# Mutating a minibinder against trafficking protein particle complex subunit 2

The surface this binder covered on trafficking protein particle complex subunit 2, from leotiomyceta, centred on a helical stretch with exposed aromatic side chains and an acidic patch at one end. Nearby loops and a strand formed the rim.

Target sequence: MSYYFVIISPTDTPLFELTFGTSKAGGDGIARFRNGETSRYMNQFIVHAALDVVEEVQWLTPNMWLKVIDSYAPTSSHVSCFIAGSNHRFMLLHQPTPMPTSSAGSRASTISSNSIPHNPTSPQTEDAIRQFMTEVFELWVKASMNPFYRLNSQVVSPVFRQRVTAAGRKWL

Starting 79-residue minibinder: QRRRRRRFHFRRLKRFLEDMSNQINDEELEKLLEEAQGTSSGDYHTAIFKAILLVLRNAKDEDDRDRMLRRAFRYLRHQ

Predicted structure:
Amino acid sequence: MSYYFVIISPTDTPLFELTFGTSKAGGDGIARFRNGETSRYMNQFIVHAALDVVEEVQWLTPNMWLKVIDSYAPTSSHVSCFIAGSNHRFMLLHQPTPMPTSSAGSRASTISSNSIPHNPTSPQTEDAIRQFMTEVFELWVKASMNPFYRLNSQVVSPVFRQRVTAAGRKWL
Amino acid sequence: QRRRRRRFHFRRLKRFLEDMSNQINDEELEKLLEEAQGTSSGDYHTAIFKAILLVLRNAKDEDDRDRMLRRAFRYLRHQ
Repeated sequence: MSYYFVIISPTDTPLFELTFGTSKAGGDGIARFRNGETSRYMNQFIVHAALDVVEEVQWLTPNMWLKVIDSYAPTSSHVSCFIAGSNHRFMLLHQPTPMPTSSAGSRASTISSNSIPHNPTSPQTEDAIRQFMTEVFELWVKASMNPFYRLNSQVVSPVFRQRVTAAGRKWL
Repeated sequence: QRRRRRRFHFRRLKRFLEDMSNQINDEELEKLLEEAQGTSSGDYHTAIFKAILLVLRNAKDEDDRDRMLRRAFRYLRHQ
């Protein structure tokens, strides 16, 4: 799993961005998106476009955790959202790491085990993302209480970045 | 129908284009256009993103950029 996380102000300005990969199931914590380095711009667009969906669905529930609200089929990307009462949107794009298309260099040992079929809407995946979003929201609330932080400015604190990164390793 | 429910705001697309224009260089832009040509064109996100890339490459000035984006957006809404 490869992740792109962003906190978006009520005026659609990105305040914080973090790209990382799964640390679970032998992952090294490094994102590997389908289009490599230029995937940055497409991922930014997918998340930005997802804000239109957030505006529709946020009024259908009192819950801050909105779950998966949008997807982009060509890369099997899904966008999950947690929305604060202040209308700050915590957006996570999650994309399966590309599987090797041909491992025919060996015998057909088809242990067609579920050796990690990614399911972006599974209860386990959904709960892991919810816990990540909840922890990051709490970190952001604490960071926003700093009298030197101006609301809706860029979140540039290295400590904040470190703690969000640690939350990603913990849950994702 | 499905577009009637989708709230693609032109102002949001214009802001994204402006932000992208401040980040992207010509080499990255041409690579993205090549990749977009290889992508199946049935997806609405892909179609809009390709339109943004073409506007960034071909527009002469800010007014031309705005006009081209509006035309592309209207066309894609009516498909």

At the start, the binder's three helices gathered around target Tyr41 and Phe45, with helix 1 also reaching the acidic patch and the N-terminal loop extending to target Asp70. All structures and effects on binding described here came from computational prediction, not from laboratory measurement.

## Round 1: R5K and K31R

The binder received R5K and K31R, and the predicted outcome for binding was essentially no change. In the N-terminal loop, Arg5 had only grazed target Glu56, and lysine found no lasting partner. On helix 2, Arg31 kept the lysine's contact with target Thr38 and added a salt bridge to Glu37. An ion pair at the rim may be worth little because water competes for both charges. The starting design was retained.

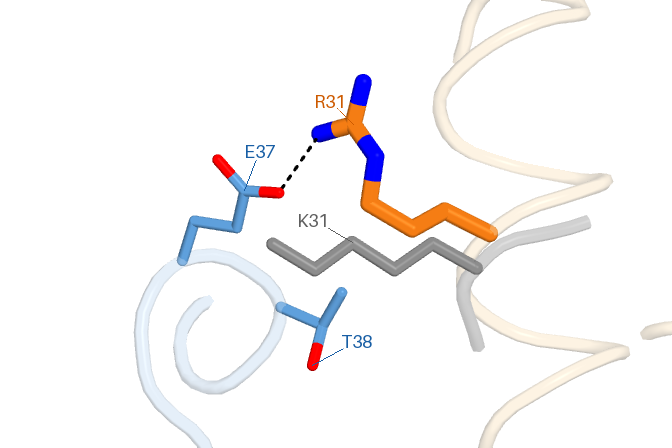
K31R beside target Glu37 and Thr38, with the old side chain in gray, the new one in orange and target residues in blue. Dashes in these pictures mark polar contacts in a single prediction; the text follows the consensus of the predictions, so the two can differ.

## Round 2: L32D and T39M

The predicted affinity of the L32D and T39M variant came out about even with the starting design. Leu32 on binder helix 2 had rested against target Thr38 and Tyr41, whereas aspartate kept only Thr38. In the following loop, Met39 brushed target Tyr72, where threonine had made no regular contact. Either both changes were minor or they offset each other, and neither was kept.

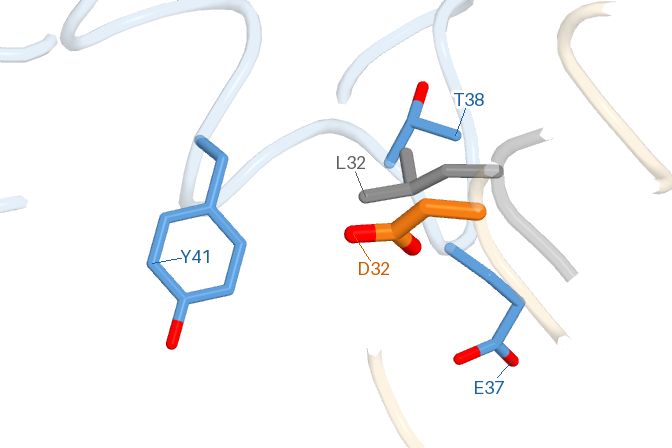
L32D with target Glu37, Thr38 and Tyr41.

## Round 3: T39E

T39E was expected to leave binding much as it was. Neither threonine nor glutamate at this binder loop position engaged the target consistently, so the new charge apparently had nothing to act on. The mutation was set aside.

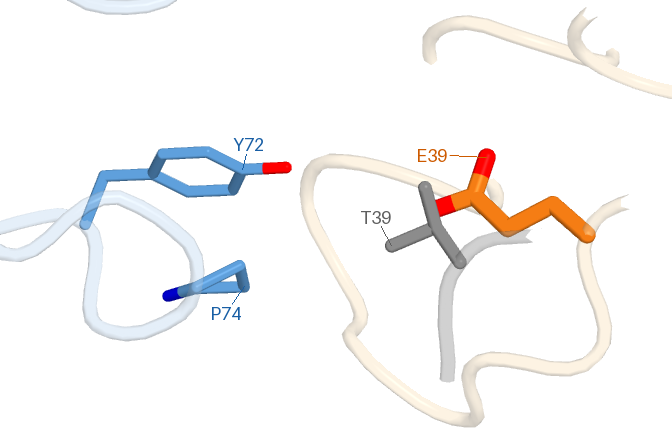
T39E with target Tyr72 and Pro74.

## Round 4: R7K

With R7K included, the binder closely tracked the starting design in predicted binding. Arginine and lysine at this loop position both skimmed target Asp52 and Glu56. The swap preserved a positive charge near the acidic patch and offered nothing new, so Arg7 stayed.

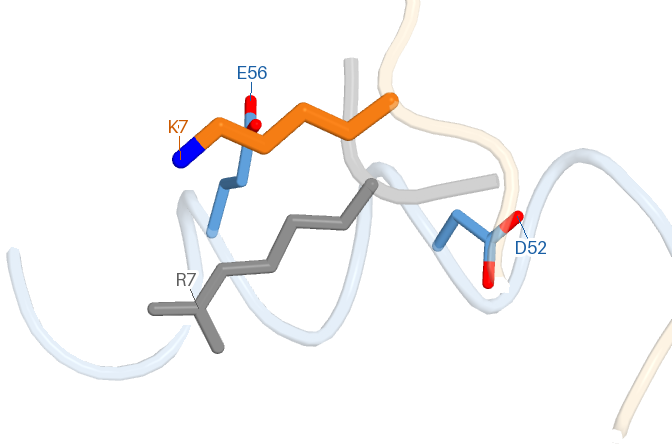
R7K near target Asp52 and Glu56.

## Round 5: R7L and L13F

R7L and L13F were made together, and the computed outcome was a decline in binding. Leu7 gave up the arginine's faint contacts with target Asp52 and Glu56. On helix 1, Phe13 still met target Phe45 and also reached Ala49, while binder Phe8 lost its own contact with that alanine. The larger ring may have crowded Phe8, or the lost charge may have mattered; the pair could not distinguish these. Both were dropped.

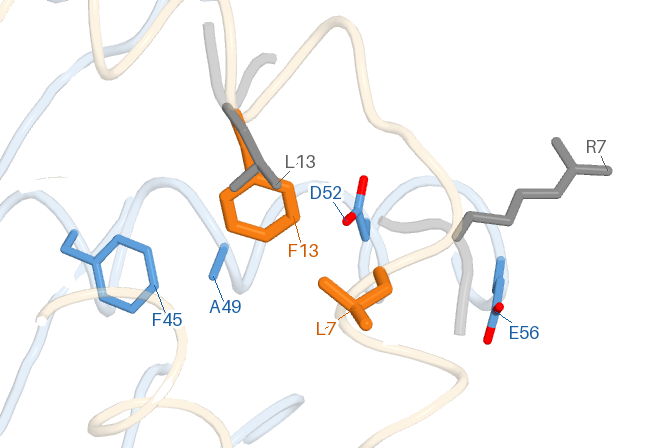
L13F and R7L with target Phe45, Ala49, Asp52 and Glu56.

## Round 6: I52W

The modelled affinity of the I52W variant came out far behind the starting design. Ile52 on binder helix 3 had sat against target Phe45, and with tryptophan the binder could no longer be placed reliably. That left no trustworthy contacts to read, but the bulky indole probably did not fit among the side chains surrounding the target ring. Isoleucine was retained.

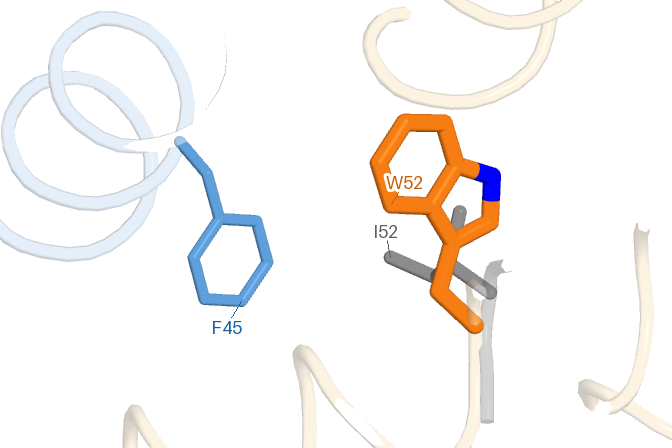
I52W with target Phe45.

## Round 7: D19Q

D19Q was predicted to improve binding. Asp19 on binder helix 1 had lacked a stable partner, whereas glutamine hydrogen-bonded to the backbone of target Asp12. Binder Arg15 also settled against that residue. Glutamine is longer than aspartate and can donate a hydrogen bond, and the swap removed a negative charge near an acidic side chain. Either feature could explain the gain. This variant became the best design so far, and later rounds built on it.

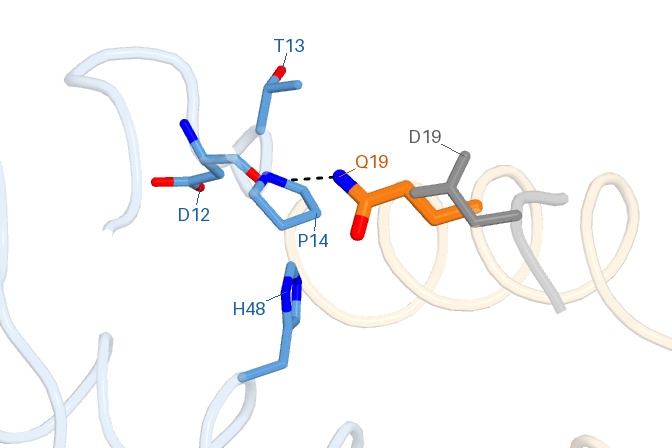
D19Q with target Asp12, Thr13, Pro14 and His48.

## Round 8: I24V

Carrying I24V, the binder was predicted to stay level with the best design so far. In the loop after helix 1, valine leaned on target Tyr41 as isoleucine had, suggesting that the smaller hydrophobic group was enough. A salt bridge from binder Arg11 to target Glu55 disappeared without evident cost. The mutation was not adopted.

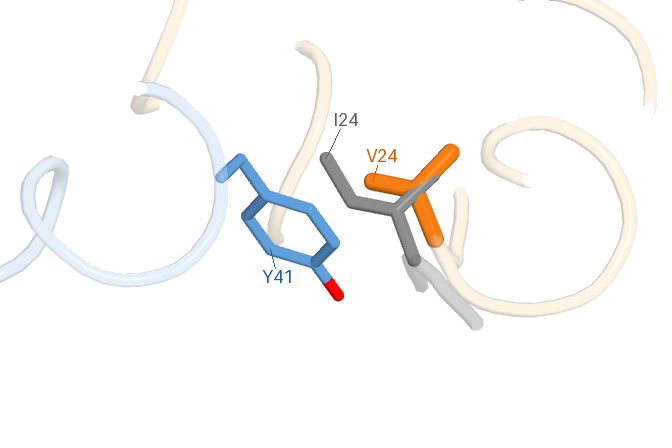
I24V beside target Tyr41.

## Round 9: E35D

E35D was introduced, and the modelled result was no real change in binding. Glu35 on binder helix 2 had hydrogen-bonded to target Thr38, which the shorter aspartate scarcely reached. The salt bridge that binder Lys31 made with target Glu37 in the D19Q design also went. These polar rim contacts therefore seemed to contribute little. Glu35 stayed.

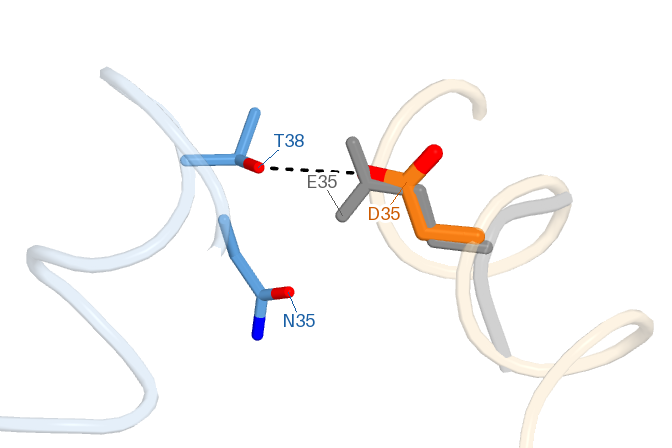
E35D with target Asn35 and Thr38.

## Round 10: H9S

Set against the best design so far, the computed affinity of the H9S variant came out roughly even. His9 in the binder's N-terminal loop had lain against target Asp52 and hydrogen-bonded to it through the backbone. Serine kept the backbone bond and traded the packing for a side-chain hydrogen bond. A backbone interaction can survive many substitutions, which may explain the tolerance. H9S was not carried forward.

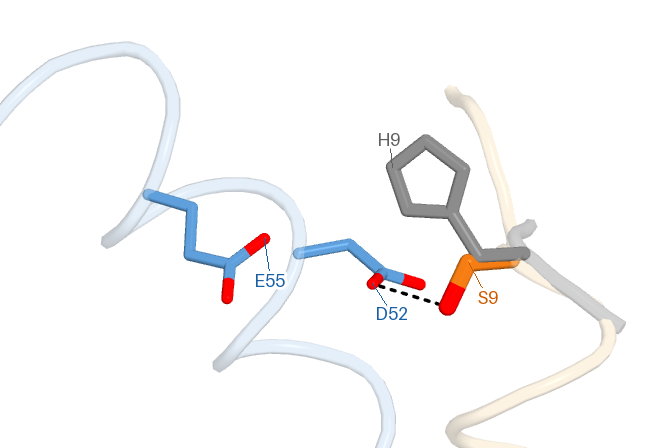
H9S with target Asp52 and Glu55.

## Round 11: R6T and L32N

R6T with L32N was expected to weaken binding greatly. Binder Arg6 had tied the N-terminal loop to the target, pairing with Asp70, hydrogen-bonding to the Ala49 backbone and lying against Val53. Threonine did none of this, and Asn32 lost the leucine's contacts with target Thr38 and Tyr41. The binder shifted, and its Phe8 and Leu13 came off target Phe45.

Since aspartate had been tolerated at position 32 alongside T39M, losing the long, charged arginine was the likelier cause, although R6T was never tested alone. The pair was rejected.

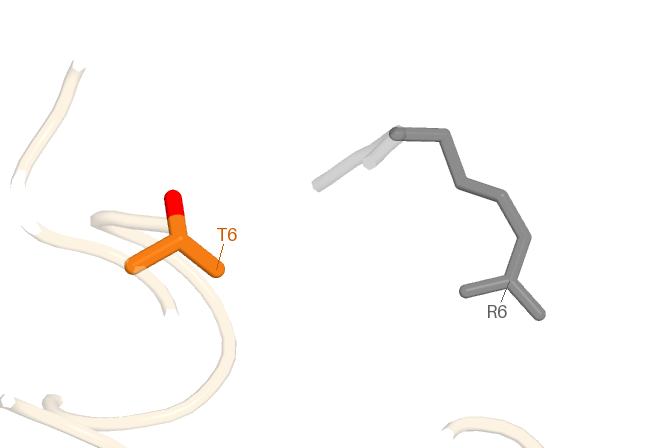
R6T with the old binder laid onto the new pose and no target residue close enough to draw.

## Round 12: F16L and D43A

With F16L and D43A included, the binder was predicted to fall far short of the best design so far. On helix 1, Leu16 still touched target Gln44, Phe45 and His48. In the loop before helix 3, Ala43 lost the aspartate's contacts with target Tyr72 and Pro74. The N-terminal loop loosened too, as binder Arg6 let go of target Ala49 and Val53, and binder His9 lost its backbone bond to target Asp52. This round alone could not apportion the damage, and both mutations were discarded.

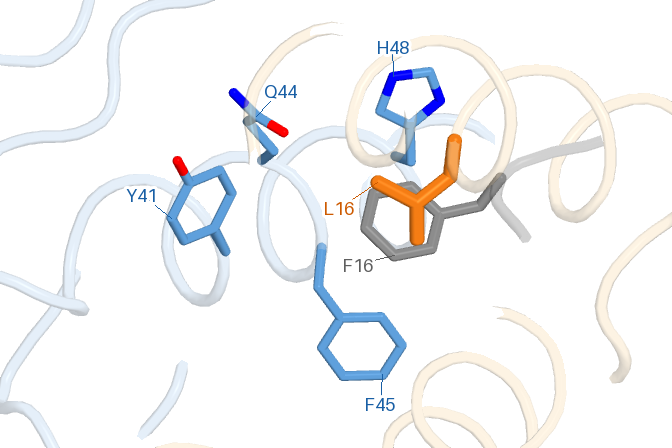
F16L with target Tyr41, Gln44, Phe45 and His48.

## Round 13: I52M

The binder was given I52M, and predicted binding was about unchanged. Methionine met target Phe45 just as isoleucine had. Taken with the tryptophan result, this suggested room for a flexible aliphatic chain but not for a large, rigid ring. Binder Ile52 remained.

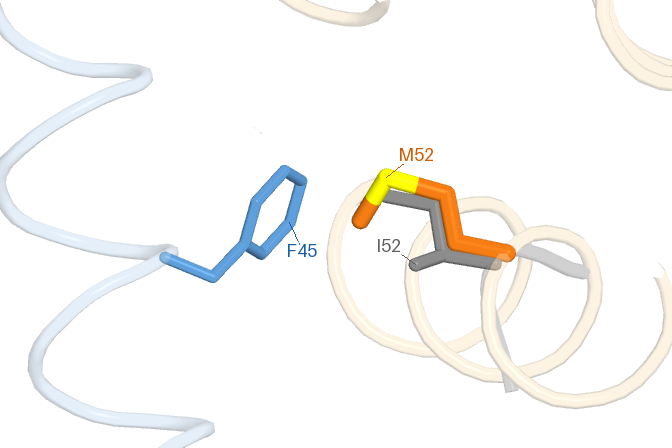
I52M beside target Phe45.

## Round 14: F8H

The predicted affinity of the F8H variant came out far behind the best design so far. Phe8 in the binder's N-terminal loop had covered target Phe45 and Ala49, and histidine yielded no dependable binding arrangement. Its smaller, polar ring would plausibly be costly to bury on this nonpolar patch, though there were no reliable contacts to confirm that. Phe8 was kept.

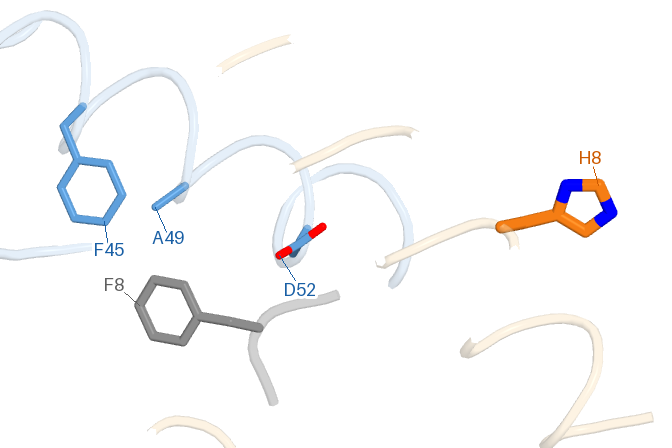
The F8H variant laid onto the earlier design's pose, with target Phe45, Ala49 and Asp52.

## Round 15: K31R

K31R, now without R5K, was expected to leave binding about the same. Binder Lys31 already formed a salt bridge with target Glu37, and arginine preserved it while losing contact with Thr38. As in round 1, the two basic residues looked interchangeable, and lysine stayed.

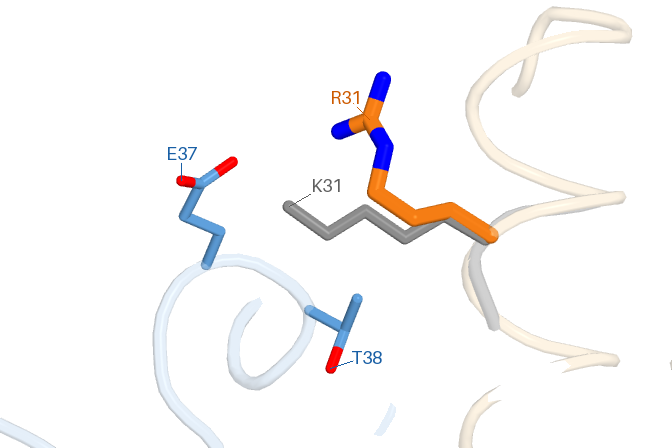
K31R with target Glu37 and Thr38.

## Round 16: F16L

With F16L alone added, the binder was computed to underperform the best design so far by a wide margin. The mutation was thus sufficient for a large loss without D43A. Leucine again touched target Gln44, Phe45 and His48, so its list of neighbours did not explain the result. A flat aromatic ring probably filled this surface better than a branched chain. As in round 12, binder Arg6 lost its bond to the target Ala49 backbone, hinting at a subtly altered fit. Phe16 was retained.

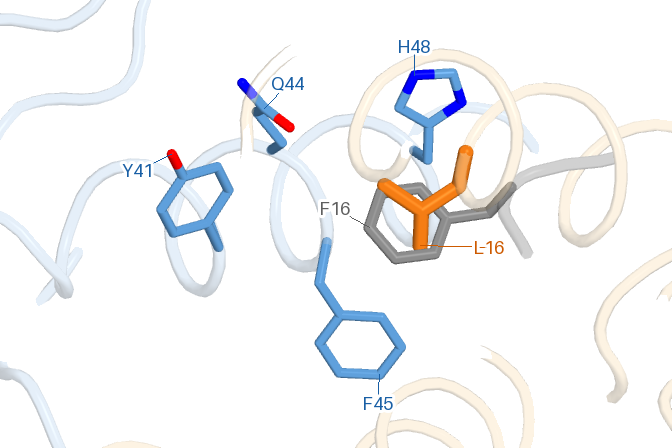
F16L among target Tyr41, Gln44, Phe45 and His48.

## Round 17: R12F and F49I

R12F and F49I were introduced, and the predicted outcome was a steep decline in binding. Arg12 on binder helix 1 had formed salt bridges with target Asp12, Asp52 and Glu55. Phenylalanine lay against the same acids with no charge to balance them. On helix 3, Ile49 kept target Met42 and Phe45 but lost Tyr41, and elsewhere binder Arg6 released target Ala49, Val53 and Asp70. Covering carboxylates with a nonpolar ring was a likely penalty, but the smaller residue at position 49 could also have contributed. Neither mutation was kept.

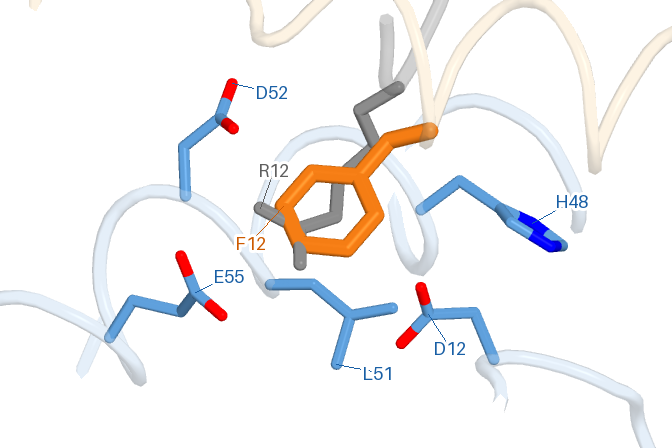
R12F with target Asp12, His48, Leu51, Asp52 and Glu55.

## Round 18: R15K and H45Q

The modelled affinity of the R15K and H45Q variant came out ahead of the best design so far. On helix 1, Lys15 kept the arginine's hydrogen bond to the target Thr11 backbone and its contact with Asp12, but no longer met His48. On helix 3, Gln45 stayed against target Tyr72 and exchanged the histidine's contact with target Phe45 for a hydrogen bond to the Ser71 backbone.

Binder Leu13 also left target Phe45, and binder Asp43 left target Tyr72. The new backbone bond may have outweighed these losses, although neither mutation was isolated. Both were carried forward.

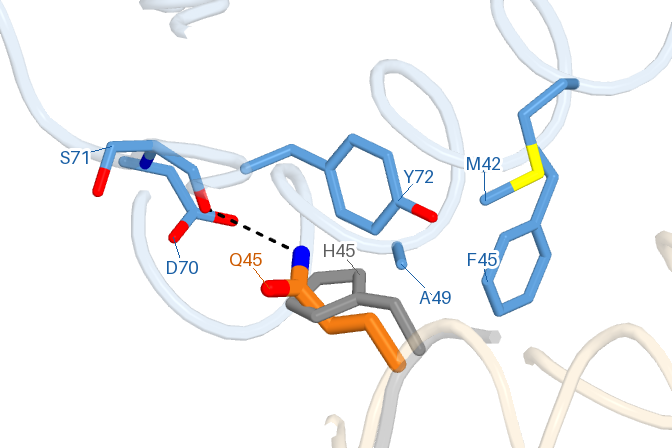
H45Q with target Met42, Phe45, Ala49, Asp70, Ser71 and Tyr72.

## The final design: R15K, D19Q and H45Q

The best design overall combined D19Q with R15K and H45Q. Its predicted binding was far better than that of the starting design, and its interface was modelled with confidence.

Final sequence: QRRRRRRFHFRRLKKFLEQMSNQINDEELEKLLEEAQGTSSGDYQTAIFKAILLVLRNAKDEDDRDRMLRRAFRYLRHQ

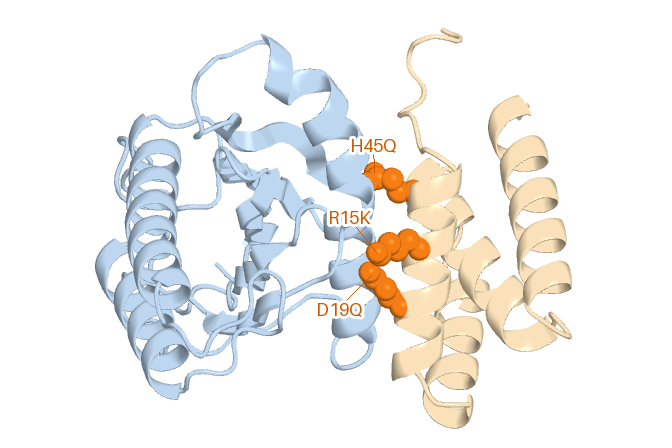
The whole final complex, with the target in pale blue, the binder in pale orange and the side chains changed by R15K, D19Q and H45Q as orange spheres.

## What this target wants from a binder

The predictions favoured a closely fitted hydrophobic collar around target Phe45, formed by binder Phe8, Phe16, Ile48, Phe49 and Ile52. Single mutations supported phenylalanine at positions 8 and 16 and a medium-sized aliphatic chain at 52. They argued against histidine at 8, leucine at 16 and tryptophan at 52.

Beside that core, the predictions favoured keeping binder Arg6 against target Asp70 and binder Arg12 among target Asp12, Asp52 and Glu55. Short or nonpolar replacements looked risky there, although that evidence came from paired mutations.

Both predicted gains included a binder glutamine reaching the target backbone: Gln19 to Asp12, and Gln45, introduced with Lys15, to Ser71. The changes tried at binder positions 9, 24, 31, 35 and 39 made little difference. Overall, the predictions favoured preserving the aromatic core and its flanking arginines while placing neutral hydrogen-bonding side chains within reach of the target backbone at the rim.